The starting design is a 63-residue minibinder that lays a strand and a helix against the N-terminal region of its target, an acyltransferase from an unclassified Mesorhizobium.

Target sequence: MPPYLFRRKGTISIGDGSIIRENSFLITYGGNIELGSRVTVNPFCCIQGNCGVKIGDDVLIASHVSIFSANHVFEDSTRTIRSQGERGKGVRIADDVWIGSHCVILDGVTINRGAVIAAGAVVTREVPAFAVVAGVPARKIGQRGASAEMADVTRNSAQ

Starting design: SDEPILMDVIPGDLTPDEEEAAIRENVADARDISRSLGIDVRLIVVEAGSGRVVHEQLVEFQN

Predicted complex (target, then binder):
């Protein structure tokens, strides 16, 4: 399956040298999806642009990553969830980030420059620059530039 | 298949002039994406509701 860039209102922009691999979907859902330069989106990713997704330069996205930029509204328990619409803050991913396979990035998250998201993580809050985070929900487990032992922990999230 | 597909859904109530303008904008966007990815991009423009294919074009990478 080729990659699909699906627009129904909203925009998709992609910087030079980026690669979008097979079976991946970039779907605007009325918002904007922006990829910087030299971004790799590996196979089977889904990026939903409802309230904005902005990805910087030199970002590596492993396979089976989901990025959601909105939530259903559900606070009014007297109405169905479908009737309450959606809202969101969007997702921002800075430069030089590596997102491991099978990660989920939730609405409102900022992933700062140089961060590493270990495979299988569910990211629910801001990730500091150069942090290594893992787990469900993701928690900091290290920092880039730490010992070689920490670097070995993150290698299985590579493509 | 090899080339990415850019698919755009346009409103079903556009005038002919508006439809043509939407096609031109989509072709320009597909050219920008083709340039950035360094490969051909297949553009498919469909009408909302009916699903009619309004325009299909293989946008060839230049350079």
């Amino acid at each position: 399956m080729p990659p699909y860039l699906f627009r129904r209102k909203g925009t998709i922009s992609i910087g030079d040298g980026s690669i979008i691999r097979e079976n991946s979907f970039l779907i605007t859902y009325g918002g904007n999806i922006e990829l910087g330069s030299r971004v790799t989106v590996n196979p089977f990713c889904c990026i939903q642009g409802n309230c904005g997704v902005k990805i910087g330069d030199d970002v590596l996205i492993a396979s089976h990553v989901s990025i959601f930029s909105a939530n259903h509204v559900f606070e009014d328990s007297t109405r169905t969830i479908r009737s309450q619409g959606e809202r969101g803050k969007g997702v921002r991913i800075a430069d030089d980030v590596w997102i491991g396979s099978h990660c989920v990035i939730l609405d409102g998250v900022t992933i700062n420059r140089g961060a590493v998201i270990a495979a299988g993580a569910v990211v629910t809050r801001e990730v500091p620059a150069f942090a290594v985070v893992a787990g469900v929900p993701a928690r900091k487990i290290g920092q880039r530039g730490a010992s070689a032992e920490m670097a070995d922990v993150t290698r299985n999230s590579a493509q | 298949s090899d080339e990415p597909i850019l698919m755009d859904v346009i409103p079903g109530d556009l005038t002919p002039d508006e439809e043509e303008a939407a096609i031109r904008e989509n072709v320009a966007d597909a050219r920008d994406i083709s340039r950035s990815l360094g490969i051909d991009v297949r553009l498919i423009v469909v009408e909302a509701g009916s699903g009619r294919v309004v325009h299909e074009q293989l946008v060839e990478f230049q350079n």

The binder's first strand, I5 to V9, pairs with the target through backbone hydrogen bonds to P3, L5 and R7. Binder residues D8 and D29 form salt bridges with the target's R7, and N26 hydrogen-bonds to it. Further along the binder's helix, I33, S36 and L37 cover a patch that includes target I14 and the loop after it.

All structures and binding outcomes here are computed, not measured. Each candidate carries replacements in the binder and is compared with the template, the best design so far.

What happens with E3S and L37T?

Prediction: The candidate ranks lower. Binder position 3, in a loop, only grazes target P2 either way. On the helix, L37 rests against target I14, S18 and I20, whereas threonine just brushes I14 and S18. Binder S36 also stops packing against I14, so thinner cover of this hydrophobic patch is the likely cost.

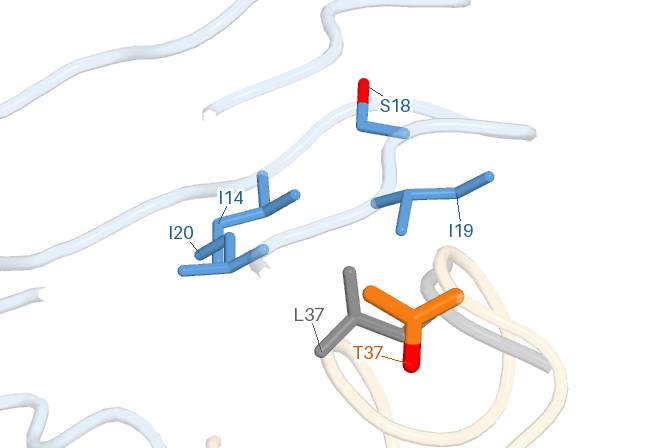
L37T near target I14, S18 and I20, with the old side chain gray, the new one orange and target residues blue. Throughout, dashed lines are the polar contacts of just the one model drawn; the discussion ignores those that don't recur across predictions.

How do I5F and S36Y fare together?

Prediction: Predicted affinity falls sharply. In the template, I5 lies against target P2 and Y4, while S36 hydrogen-bonds with the target's I14, D16 and G17. The candidate has no reliable placement, so its contacts cannot be read. A tyrosine may crowd that target loop, though either replacement could be responsible.

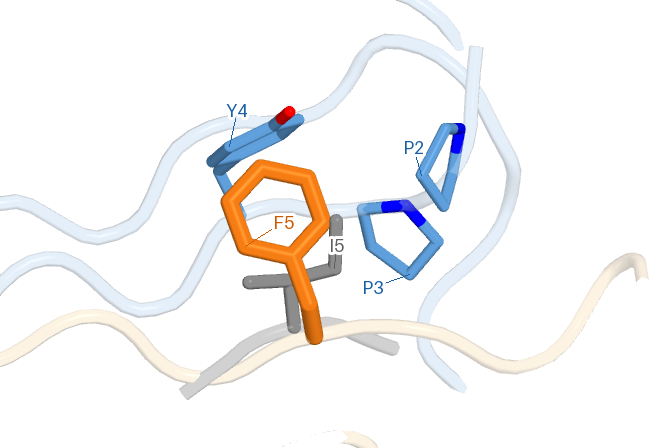
I5F, overlaid on the template's pose, beside target P2, P3 and Y4.

What about I5T with D8E, both in the binder's first strand?

Prediction: This pair comes out far behind in the prediction, and its position on the target is uncertain. Threonine offers target P2 and Y4 less hydrophobic surface than isoleucine. Glutamate keeps the negative charge, but its extra length could alter the salt bridge to target R7.

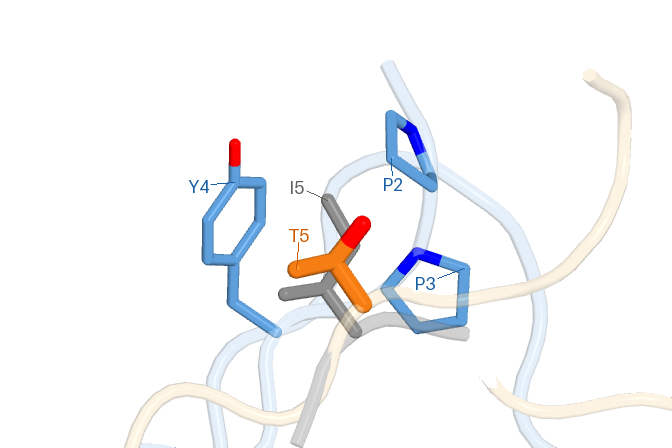
I5T near target P2, P3 and Y4, superimposed on the template's pose.

What do S1I and P4L do at the binder's N-terminus?

Prediction: Predicted binding is essentially unchanged, and the template stays. Binder L4 keeps proline's contact with target P3 and also reaches L5. Meanwhile, I1 gives up serine's faint touch on target P2, and binder S36 no longer packs against G15. An added contact need not bring a net gain.

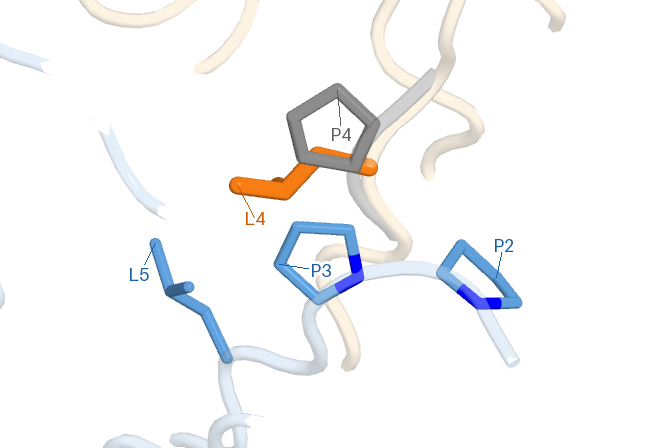
P4L with target P2, P3 and L5.

How does I5T behave alongside A48Y?

Prediction: It ranks much lower, with no dependable binding arrangement. Binder A48 sits in a loop without steady target contact, which points suspicion at weaker packing between position 5 and target P2 and Y4. An effect of tyrosine on the binder's fold remains possible.

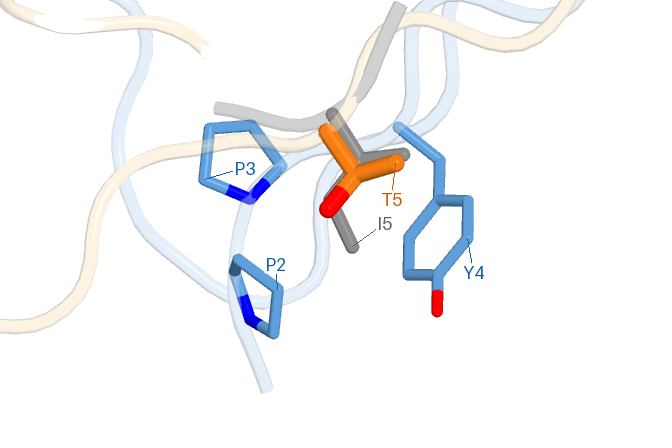
I5T, laid onto the template's pose, next to target P2, P3 and Y4.

What if the strand takes two aromatics, I5W and M7F?

Prediction: The candidate comes out behind in the prediction. The backbone pairing survives, but binder W5 touches target P2 without isoleucine's contact to Y4. Binder F7 picks up Y4 while keeping methionine's contact with F6. The rings can evidently be accommodated, yet seem to fit less well than the original pair.

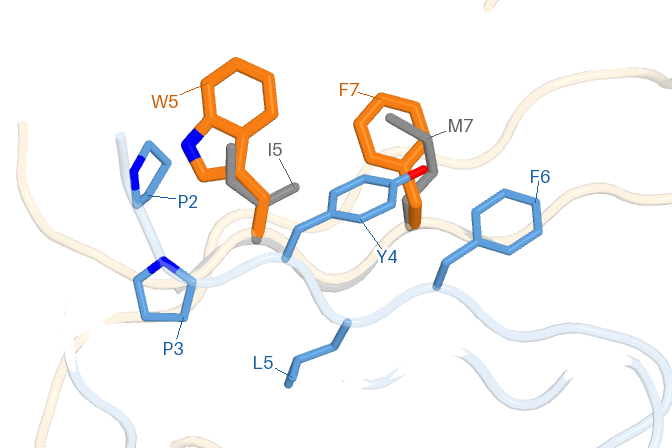
I5W and M7F along target residues P2 to F6.

Where do D8E and L37K lead?

Prediction: Predicted binding is greatly reduced, and no trustworthy pose emerges. Lysine would bring a charge to the spot where leucine covers target I14 and I20, a plausible penalty. The lengthened acid facing target R7 may contribute too.

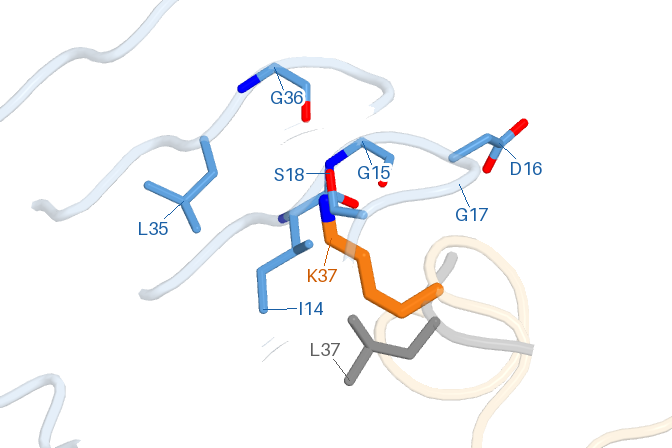
L37K, overlaid on the template's pose, near target residues I14 to S18.

What is the effect of M7K with E47K?

Prediction: Predicted affinity rises, and this candidate becomes the template. Binder K7 retains the backbone bonds to target L5 and R7 and packs against both Y4 and F6, where methionine reaches only F6. Lysine's long hydrocarbon stem can lie along aromatic rings while its charged tip stays in water. Position 47, on the second strand, has no steady target contact before or after, but it reverses charge and may share the credit.

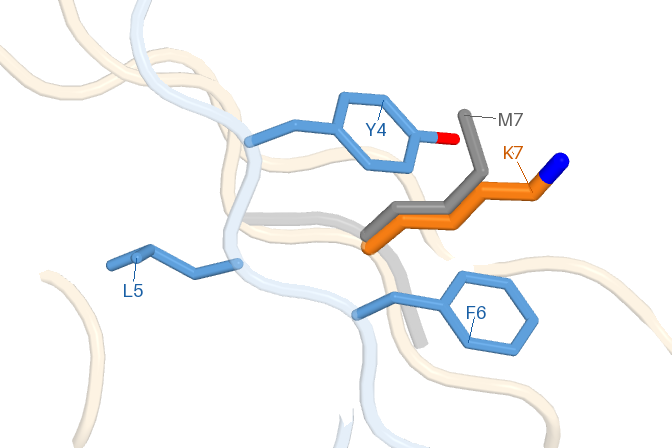
M7K beside target Y4, L5 and F6.

How does this template respond to L6Q and K7R?

Prediction: The pair is predicted to be severely damaging, leaving the docking uncertain. Binder L6 lies against target L5 and R7, a contact that polar glutamine may serve poorly. Arginine preserves the charge at position 7 but presents a broader tip to target Y4 and F6.

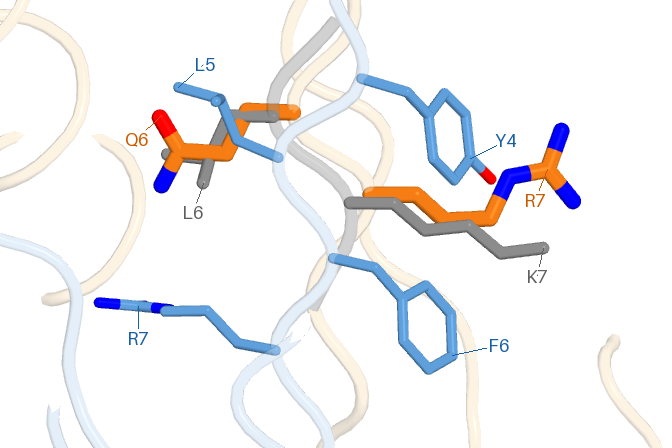
K7R and L6Q along target Y4 to R7, superimposed on the template's pose.

And with K7W and D8W?

Prediction: Predicted affinity drops steeply, and the binder has no convincing placement. Tryptophan at position 8 cannot form aspartate's salt bridge with target R7. Two bulky neighbors may also hinder the close approach that strand pairing needs.

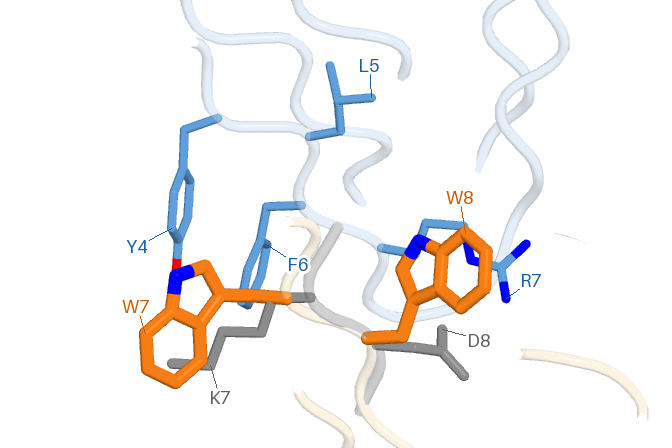
K7W and D8W, laid onto the template's pose, by target Y4, L5, F6 and R7.

What comes of E3V and L37I?

Prediction: The candidate ranks far lower, without a reliable pose. Binder E3 hardly meets target P2, making position 37 the likelier cause. Isoleucine is as hydrophobic as leucine but branches nearer the backbone, which may suit both the binder's helix and the target's I14 and I20 less well.

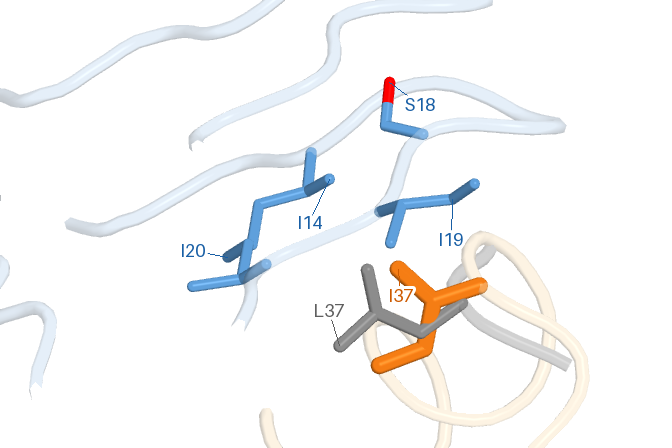
L37I near target I14, S18, I19 and I20.

How do I5T and L6V perform?

Prediction: They come out well behind in the prediction, and the binding arrangement is unresolved. Both residues are generally comfortable in strands, but each is smaller than the one it replaces. Packing may suffer against target P2 and Y4 on one face and L5 and R7 on the other.

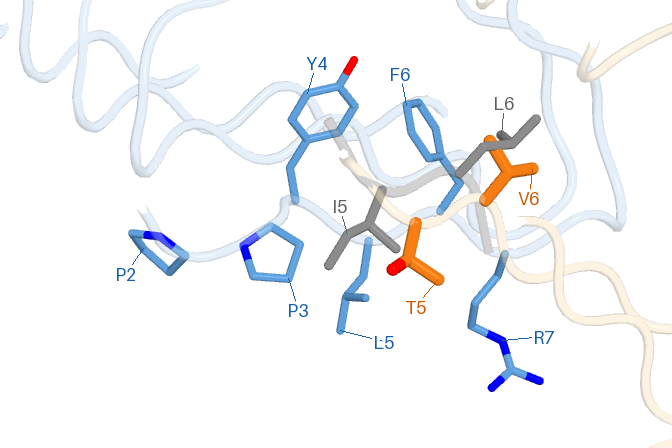
I5T and L6V alongside target P2 to R7.

What follows from L6A with L37F?

Prediction: Predicted binding is much reduced, with no credible pose to inspect. Alanine removes most of the side chain that meets target L5 and R7, while phenylalanine sets a rigid ring where leucine fits against I14, S18 and I20. Their effects cannot be separated.

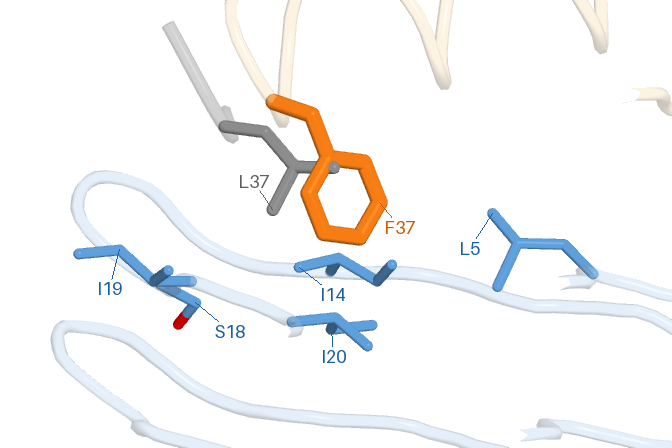
L37F with target L5, I14, S18 and I20.

How about S36A with I39V?

Prediction: The candidate ranks higher and becomes the template. Binder A36 loses serine's hydrogen bonds to target I14 and D16 but keeps the packing on I14 and G15 and the backbone bond to G17. Binder position 39, in a loop, makes no steady target contact in either form. The contacts alone do not explain the gain; alanine's preference for helices may help, as might the valine.

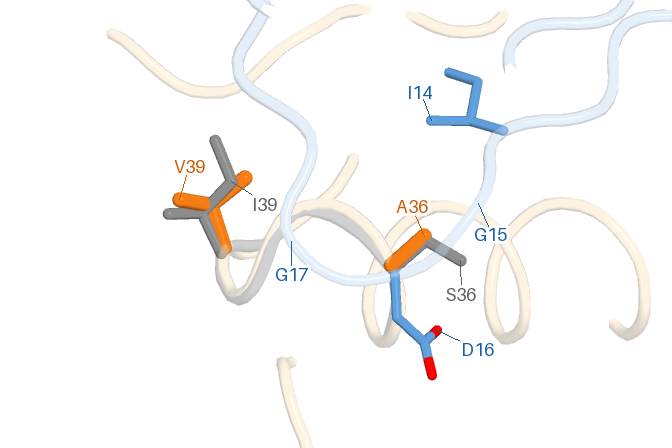
S36A and I39V, shown with target I14, G15, D16 and G17.

What do K7Q and N26I bring?

Prediction: Predicted affinity falls a long way. Binder Q7 keeps the backbone pairing and the contact with target F6 but loses Y4. On the helix, I26 cannot make asparagine's hydrogen bond to target R7 and has no steady contact at all. Binder V9 also lets go of target F6, so the cost may be spread over several sites.

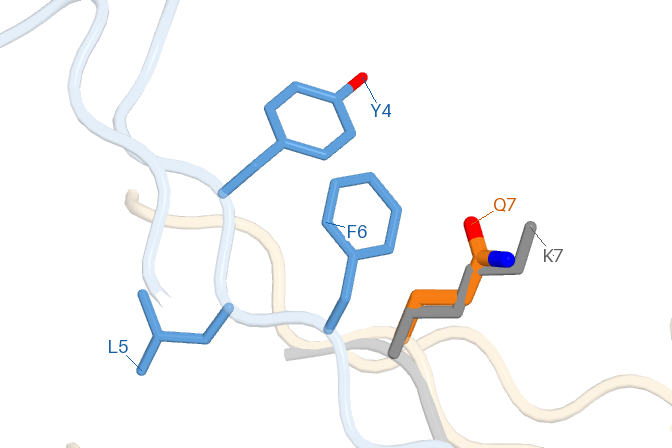
K7Q next to target Y4, L5 and F6.

What is the result of I5Y and A36Y?

Prediction: This combination is predicted to be highly damaging, and its placement is unreliable. Binder A36 sits close to target I14, G15 and G17, probably leaving little room for a ring. Tyrosine at position 5 may also disturb the fit against target P2 and Y4.

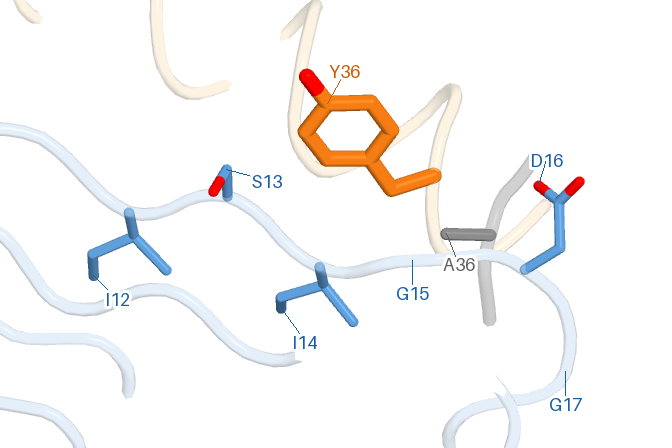
A36Y near target residues I12 to G17.

The best design overall carries M7K, E47K, S36A and I39V, and it ranks far above the start in predicted binding. Its confidently modelled interface also includes a salt bridge between binder R35 and target D16.

Final design: SDEPILKDVIPGDLTPDEEEAAIRENVADARDISRALGVDVRLIVVKAGSGRVVHEQLVEFQN

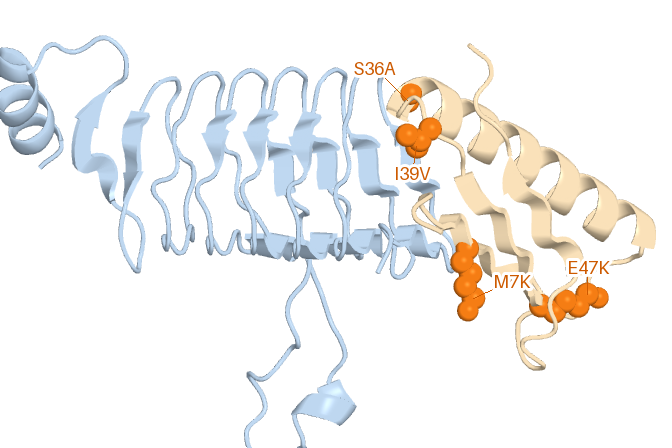
The final complex, with the target pale blue, the binder pale orange and side chains that differ from the start as orange spheres.

For this target, the predictions favor a binder strand paired with the backbone from P3 to R7. That strand does best with isoleucine at position 5, leucine at 6 and lysine at 7, with V9 retained against target F6 and R8. Binder D8, N26 and D29 supply the acidic and polar partners for target R7. On the helix, the predictions favor a small residue at 36, alanine in the best design, and leucine at 37 over target I14 and I20.

They disfavor threonine or aromatics at binder position 5, smaller or polar residues at 6, tyrosine at 36, and every alternative tried at 8, 26 and 37. Because replacements come in pairs, these preferences are inferences, strongest where a position is changed repeatedly.